A tyrosine on a strand of the target, an Imm50 family immunity protein, is the landmark of a site that also includes a loop histidine and several charged side chains. The binder is a nanobody (VHH) of 119 residues that meets this site with all three CDR loops.

Target sequence: MAWASLLHNSEGISAVYGGDVPDLRDVQVHEVALLRDGPTLKIRLDLPGYPEAPPRKWALQGFNTVQVEFSFGALREVLVEGFSVEVRADISVGEEDGRVKLGVSAEGVRIEAVAETFYLSKISAYTDGPSSAL

Starting nanobody: QVQLQESGGGLVQAGGSLRLSCAASERIFRIYPPGWYRQAPGKEREFVATIAGNEYRDYADSVKGRFTISRDNAKNTVYLQMNSLKPEDTAVYYCAATRRLGSKSYTYWGQGTQVTVSS

Modelled complex:
């Protein structure tokens, strides 16, 4: 769980997944936002797996999908090439030279960022139904 | 050298309110998310509240619903609004700014400000 250990507030992920945190491969990306305050890059996405022992409130509601919003703060560099109504991406988060490096790669989409901070802004769950996707 | 300076402490009756401020000598809170800790006599220092960015806030269970953390980035200042104060809130309150990256952690501490809540 290399990416989760880089979070400023990693307990938000470990409380949901324990030690079984999913990789960020082939994830649905819903939103990428650049904010002048920070400056900050925010990315909202669905995690590729639902936890085996979800929080009780989520289990009682029958949710099947975890959504997260990550923030990359005090941006040093940012590149955004492309974006689309459908973005299924491989995401890498690593440490380089004492900073956080974000990479997002999908068909026709490339996002790269270097930031001083990396934190979980939101975590929630919802129900995504395969029969309603058509 | 980065210095954090708390202000706004004092004596207040139970049920009252206080607002603490922490000003940083440099613009560090974008890199070092700020927070508040407190230490009552004879006890260990405990977490009270933190804010990352402008939207992620976390609180100790003992203060949820009564305390609100906020920040003003233009002034390099973080605030703690303390409402419905109880004698159990009596402590020295410390401002802190912490950066974590993997296994490394760096923290700046203020000198503290006394809050005393009388019954």
């Amino acid at each position: 769980m290399a990416w989760a250990s880089l979070l400023h507030n990693s307990e938000g992920i470990s409380a949901v997944y324990g030690g079984d945190v999913p990789d960020l491969r082939d994830v649905q990306v819903h939103e990428v936002a650049l904010l002048r305050d920070g400056p900050t890059l925010k990315i909202r996405l669905d995690l590729p797996g639902y936890p085996e022992a979800p929080p009780r409130k989520w289990a009682l509601q029958g949710f099947n999908t975890v959504q997260v919003e990550f923030s990359f703060g005090a941006l040093r560099e940012v590149l955004v090439e492309g974006f689309s109504v459908e973005v299924r991406a491989d995401i890498s988060v690593g440490e380089e030279d004492g900073r956080v490096k974000l990479g997002v790669s999908a068909e026709g989409v490339r996002i790269e960022a270097v930031a001083e901070t990396f934190y979980l802004s939101k975590i929630s769950a919802y129900t995504d139904g395969p029969s309603s996707a058509l | 050298q980065v210095q954090l300076q708390e202000s706004g402490g004092g004596l207040v009756q139970a049920g009252g309110s206080l607002r603490l401020s922490c000003a940083a000598s440099e613009r560090i809170f974008r890199i070092y998310p700020p927070g508040w800790y407190r230490q009552a006599p004879g006890k260990e220092r405990e977490f009270v509240a933190t804010i990352a960015g402008n939207e992620y806030r976390d609180y100790a269970d003992s203060v949820k619903g009564r305390f609100t953390i906020s920040r003003d980035n233009a002034k390099n200042t973080v605030y703690l609004q303390m409402n419905s104060l109880k004698p159990e809130d009596t402590a020295v309150y410390y401002c802190a700014a912490t950066r974590r990256l993997g296994s490394k952690s760096y923290t700046y501490w203020g000198q503290g400000t006394q809050v005393t809540v009388s019954s």

Every structure and every effect on binding described here comes from computation, not experiment. Residues are numbered sequentially along each chain, not by an antibody scheme. Replacements are always in the binder, and each candidate is made from and compared with the reference, the best design so far.

## Candidate 1

In the starting binder, P33 in CDR1 rests on target H8, while A52 and Y56 in CDR2 rest on target Y119 and N9, respectively. R100 in CDR3 only grazes H8. What is your verdict on P33F/A52I/Y56L/R100K: tighter, looser or the same binding?

Prediction: Tighter, and this becomes the reference. F33 reaches target H8, T117 and Y119, I52 spans target H8, N9 and Y119, and L56 lies against target S121. K100 packs against H8 and hydrogen-bonds to it through the binder backbone. Fuller packing around H8 and Y119 probably helps, though this candidate alone cannot apportion the credit.

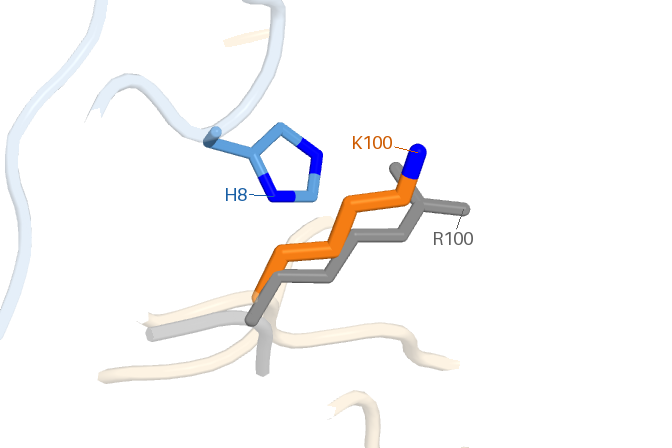
R100K beside target H8, with the old side chain gray, the new one orange and the target blue. The close-ups each come from a single predicted structure, whose polar contacts are dashed; the description keeps to bonds found in a majority of the models.

## Candidate 2

Binder R99 in CDR3 forms a salt bridge with target E116 and hydrogen-bonds to the backbone of target G98 and E116. Is R99E favourable or unfavourable for binding?

Prediction: Strongly unfavourable. E99 finds no lasting contact, and a new hydrogen bond from binder R30 to the backbone of target G38 does not compensate. Glutamate cannot donate arginine's hydrogen bonds, and E116 likely repels it.

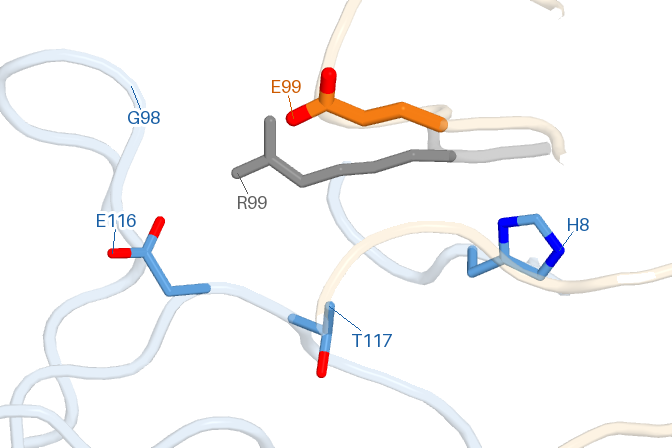
R99E with target H8, G98, E116 and T117.

## Candidate 3

Binder I52 touches target H8, N9 and Y119. A colleague thinks the I52A variant binds more poorly than the reference. Do you agree?

Prediction: Yes, it binds more poorly. Alanine keeps only the contact with Y119. This reversal isolates one of the first candidate's replacements and suggests that isoleucine earns its place by reaching from the target's strand to the loop carrying H8 and N9.

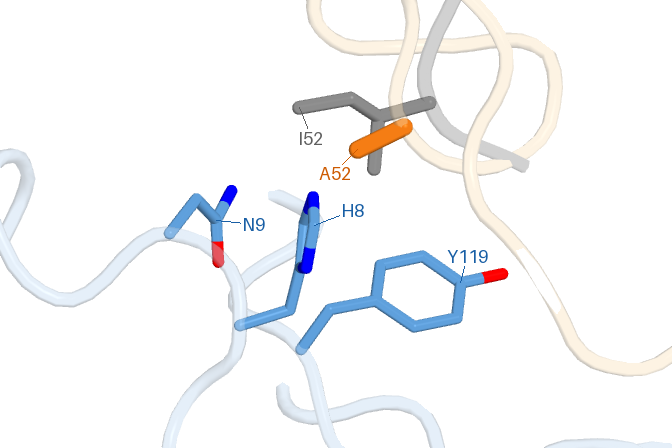
I52A with target H8, N9 and Y119.

## Candidate 4

Binder L56 lies against target S121. Does L56N make binding tighter, looser or no different?

Prediction: About the same, so the reference keeps leucine. N56 hydrogen-bonds to the backbone of target L120. A polar contact with this strand appears to be worth roughly as much as the packing it replaces.

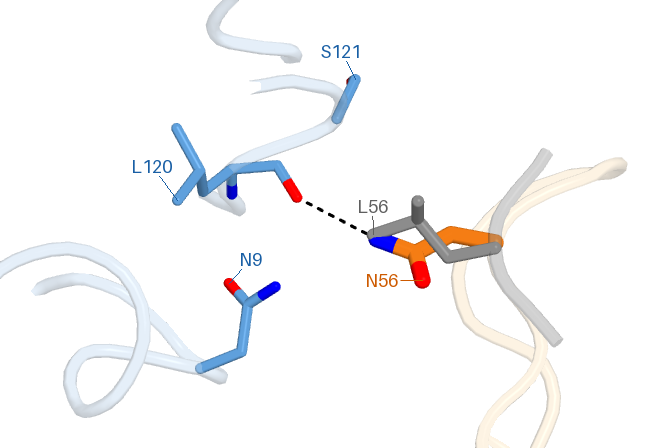
L56N with target N9, L120 and S121.

## Candidate 5

I52Y puts an aromatic ring where the binder's isoleucine meets target H8, N9 and Y119. Would you call it favourable or unfavourable?

Prediction: Unfavourable. Y52 touches the same target residues, while binder R30 loses its contact with target A74. The partners at position 52 do not explain the decline, but the larger ring may fit less comfortably and shift the binder.

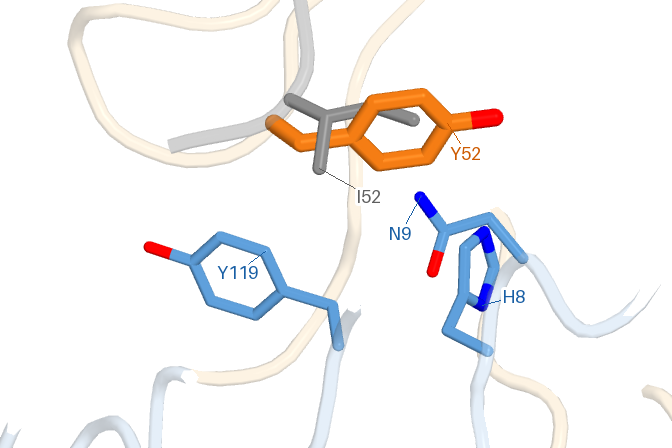
I52Y with target H8, N9 and Y119.

## Candidate 6

In CDR1, I31 rests on target E116 and F33 on target H8, T117 and Y119. Binder L56 meets target S121, and K100 meets H8. Is my colleague justified in expecting I31W/F33T/L56Y/K100S to weaken binding?

Prediction: Yes, and by a wide margin. The variant cannot be placed reliably on the target, so its contacts are unknown. Crowding by tryptophan and loss of the phenylalanine ring are plausible causes, but neither is isolated.

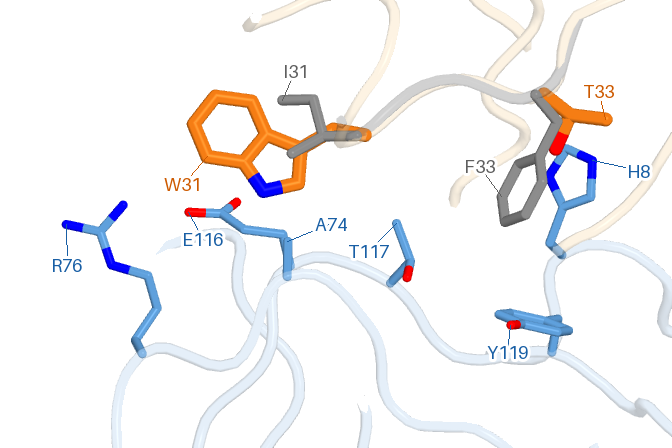
I31W/F33T laid onto the reference pose, with target H8, A74, R76, E116, T117 and Y119.

## Candidate 7

Binder K100 leans on target H8, and its backbone hydrogen-bonds to that histidine. How do you judge binding with K100Y: tighter, looser or the same?

Prediction: Much looser. This single replacement leaves no trustworthy model of the complex. There are no new contacts to interpret, although a broad, rigid ring may not fit where a flexible lysine does.

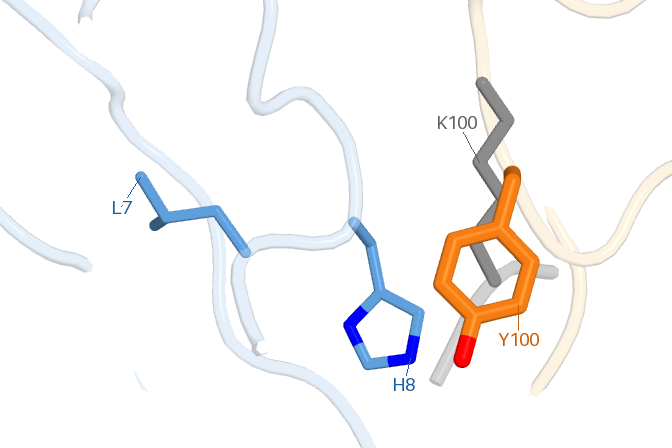
K100Y with target L7 and H8.

## Candidate 8

Binder R30 in CDR1 touches target A74. In CDR3, R99 bonds to target G98 and E116, K100 holds target H8, and G102 brushes the target's helical S5 and L6. Is R30F/R99L/K100N/G102H favourable or unfavourable?

Prediction: Strongly unfavourable, with no dependable binding geometry. Leucine cannot make the salt bridge or side-chain hydrogen bonds of binder R99. Given the result for R99E, that is a likely contributor, but the other replacements may also matter.

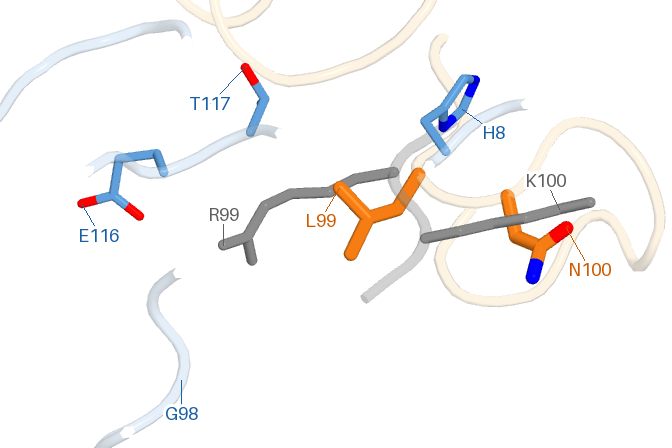
R99L/K100N laid onto the reference pose, with target H8, G98, E116 and T117.

## Candidate 9

Binder L101 in CDR3 sits against the target's E95, G98 and R99. My colleague suspects that L101V binds less well than the reference. What is your opinion?

Prediction: No, binding is comparable, and leucine stays. V101 keeps target E95 and G98 but no longer reaches target R99, which suggests that the extra reach contributes little.

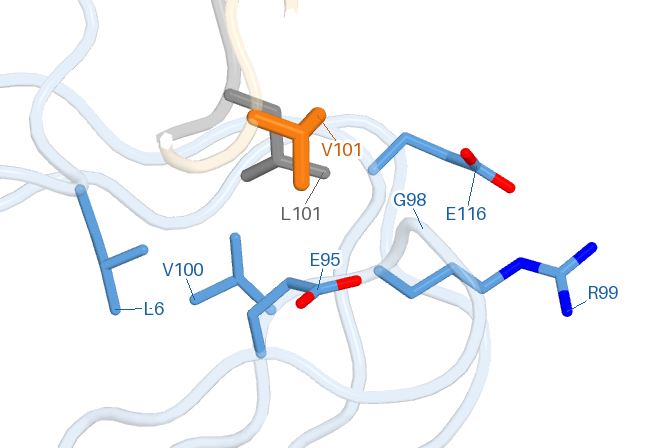
L101V with target L6, E95, G98, R99, V100 and E116.

## Candidate 10

L101K places a positive charge where the same leucine meets target E95, G98 and R99. Is binding tighter, looser or the same?

Prediction: About the same, and the reference is unchanged. K101 packs only against G98 and forms no salt bridge with E95. Meanwhile, binder K100 gains hydrogen bonds to the backbone of target S5 and L7, and the backbone of binder G102 bonds to E95. These gains may offset the lost packing.

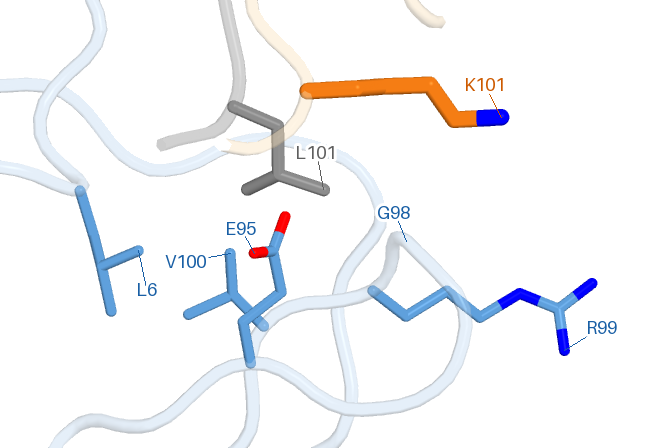
L101K with target L6, E95, G98, R99 and V100.

## Candidate 11

I52T puts a shorter, polar side chain in place of the isoleucine spanning target H8, N9 and Y119. Does it favour or disfavour binding?

Prediction: It disfavours binding. T52 retains only Y119, and neighbouring contacts rearrange. Binder N54 gains hydrogen bonds with target Y119 and S121, but binder E55 leaves target K42 and E69, and L56 leaves S121. Taken with alanine and tyrosine, threonine suggests that position 52 needs a medium-sized aliphatic side chain.

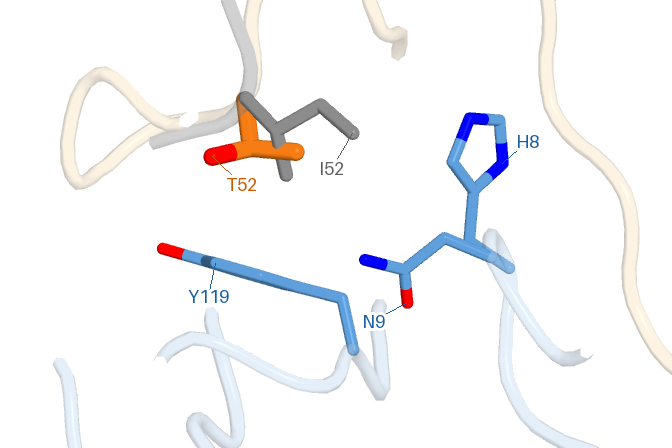
I52T with target H8, N9 and Y119.

## Candidate 12

Binder E55 in CDR2 makes a salt bridge with target K42 while lying near the like charge of target E69. Is it true, as a colleague believes, that E55Q binds more poorly?

Prediction: No, binding is similar, and the reference keeps glutamate. Q55 has no persistent target contact. Removing the charge gives up an attraction and a repulsion together, and the two may roughly cancel.

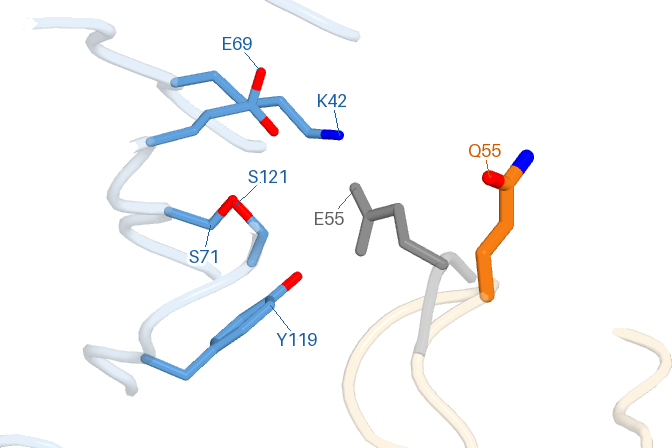
E55Q with target K42, E69, S71, Y119 and S121.

## Candidate 13

Binder Y106 in CDR3 makes no regular contact with the target. What is your verdict on Y106T: tighter, looser or the same?

Prediction: Tighter, and Y106T is carried into the new reference. Threonine makes no regular contact either, so the contacts do not explain the gain. An indirect effect on the shape of CDR3 is one possibility.

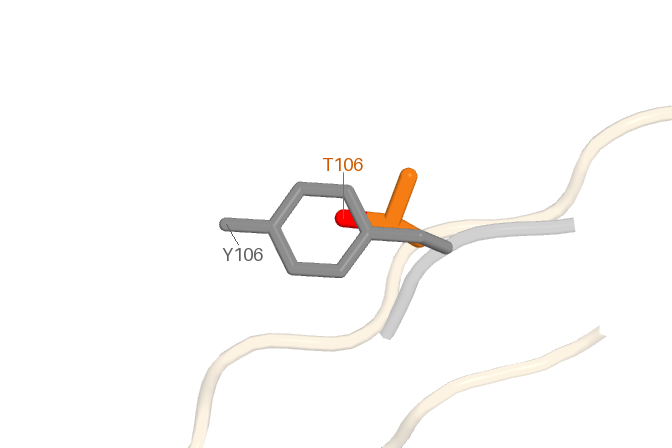
Y106T, with no target residue close enough to be drawn.

## Candidate 14

In this reference, binder R30 only skims target G38 and A74. Is the charge reversal R30D favourable or unfavourable?

Prediction: Favourable, and it joins the reference. D30 lightly touches target G38, A74 and T117, while binder N73 loses a hydrogen bond to target D37. These changes offer no clear reason for the gain, though a shorter or acidic side chain may suit this edge of the interface.

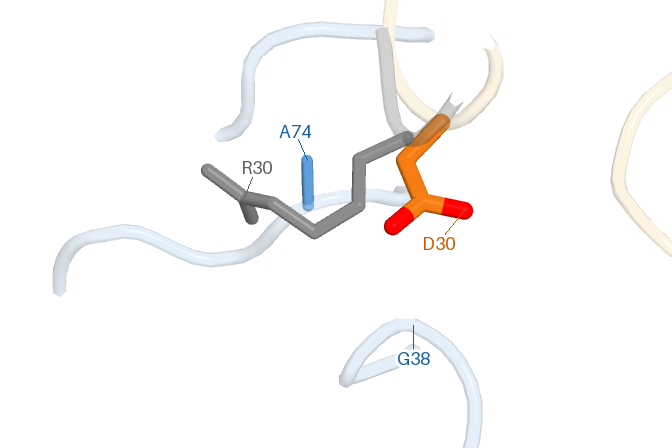
R30D with target G38 and A74.

## Candidate 15

Binder F33 covers target H8, T117 and Y119, N54 hydrogen-bonds to target D37, and L56 meets target S121. L101 now rests on target L6, E95, R99 and V100. A colleague expects F33P/N54D/L56Y/L101I to bind more poorly. Would you?

Prediction: Yes, binding is weaker. P33 loses Y119, and D54 replaces a hydrogen bond with a negative charge beside D37. Y56 still meets S121, while I101 keeps only E95 and V100. Repulsion and reduced packing could both contribute, in unknown proportions.

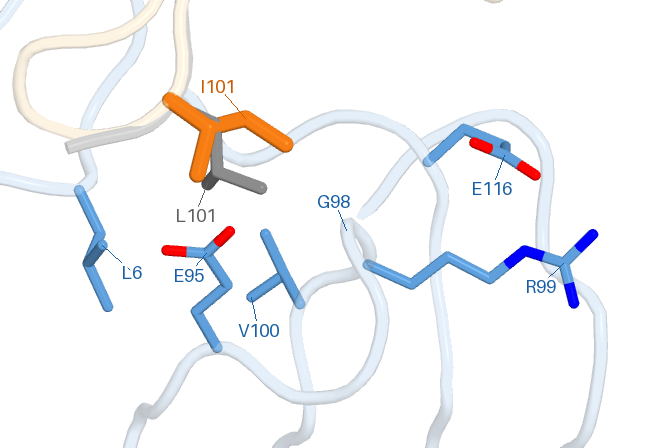
L101I with target L6, E95, G98, R99, V100 and E116.

## Candidate 16

Binder I31 contacts target E116, L56 contacts target S121, and L101 contacts target L6, E95, R99 and V100. G102 just reaches target S5 and L6. Does I31V/L56Q/L101Y/G102M give tighter, looser or the same binding?

Prediction: Much looser. V31 keeps E116, while Q56 only grazes target N9, L120 and S121. Y101 lies against target E95, G98 and R99 and bonds to the G98 backbone. M102 packs against E95 and bonds to it through its own backbone, and binder K100 gains hydrogen bonds to target L7 and S10. The contacts do not explain so large a loss. Perhaps the added bulk, or the loss of glycine's flexibility, strains CDR3.

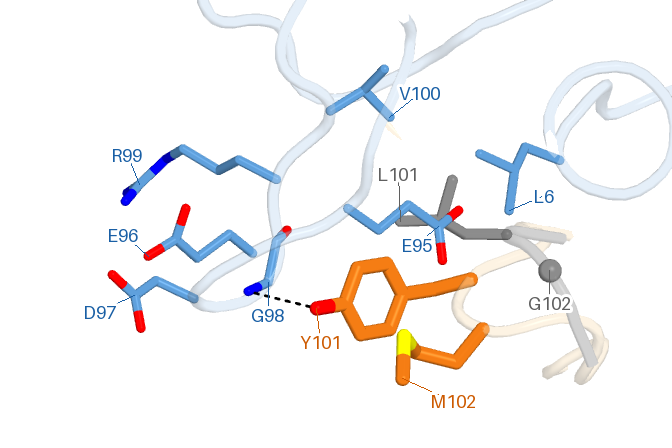
L101Y/G102M with target L6 and the stretch from E95 to V100.

## Candidate 17

Binder G53 in CDR2 has only glancing contact with target Y119. Is G53D favourable or unfavourable for binding?

Prediction: Unfavourable. D53 gains a salt bridge with target K42, plus packing and a hydrogen bond with Y119. However, binder I52 loses target H8 and N9, and binder E55 loses its own bridge to K42. The new contacts seem to cost more than they return, echoing the loss of H8 and N9 with I52A and I52T.

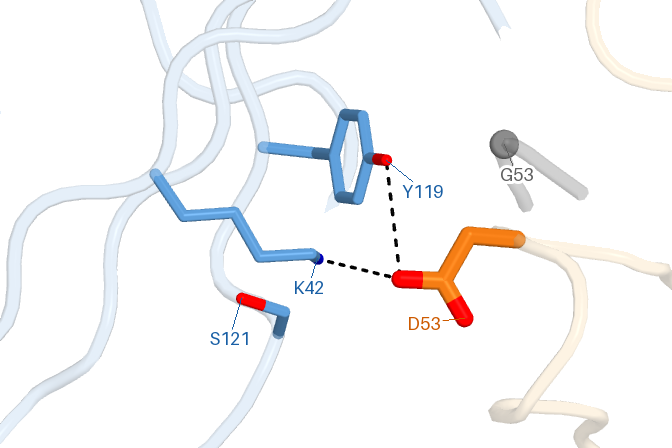
G53D with target K42, Y119 and S121.

## Candidate 18

Binder K100 rests against target H8 in the current reference. My colleague thinks K100I weakens binding. Do you share that view?

Prediction: No, binding is comparable, and lysine stays. I100 packs against H8 and hydrogen-bonds to it through the binder backbone. A positive charge therefore seems dispensable, and the result for K100Y more likely reflects shape.

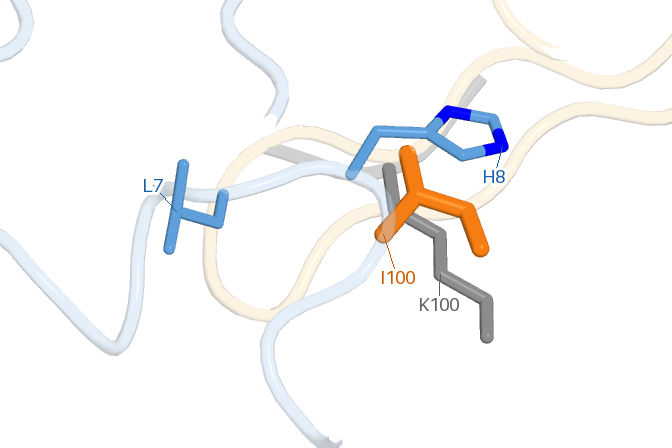
K100I with target L7 and H8.

## What the predictions favour

The best design is candidate 14, which carries R30D/P33F/A52I/Y56L/R100K/Y106T and is predicted to bind far better than the starting nanobody. Its confidently modelled interface also shows binder E55 hydrogen-bonding to target Y119 and binder K104 forming a salt bridge with target E95.

Final nanobody: QVQLQESGGGLVQAGGSLRLSCAASERIFDIYFPGWYRQAPGKEREFVATIIGNELRDYADSVKGRFTISRDNAKNTVYLQMNSLKPEDTAVYYCAATRKLGSKSTTYWGQGTQVTVSS

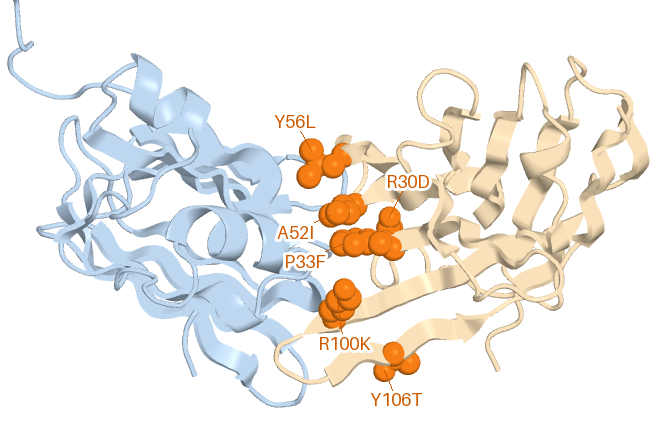
The whole final complex, with the target pale blue, the binder pale orange and side chains that differ from the start as orange spheres.

The predictions favour a binder that holds two parts of this target. Target E116 and the nearby backbone call for arginine at binder position 99, with I31 packing alongside. Target H8, N9 and Y119 call for well-fitted hydrophobic packing, supplied by isoleucine at 52 and probably supported by phenylalanine at 33, which is never tested alone. Lysine or isoleucine serves at 100.

There is more freedom at binder positions 55 (glutamate or glutamine), 56 (leucine or asparagine) and 101 (leucine, valine or lysine). Aspartate at 30 and threonine at 106 improve predicted binding despite little or no direct contact.

The predictions argue against an acid at binder position 99, tyrosine at 52 or 100, small side chains at 52 and aspartate at 53. Less certainly, they discourage an acid at 54, facing target D37, and added bulk at 101 and 102 together. Above all, they favour preserving the arginine anchor and the packing from target H8 to Y119 over adding polar contacts that disturb them.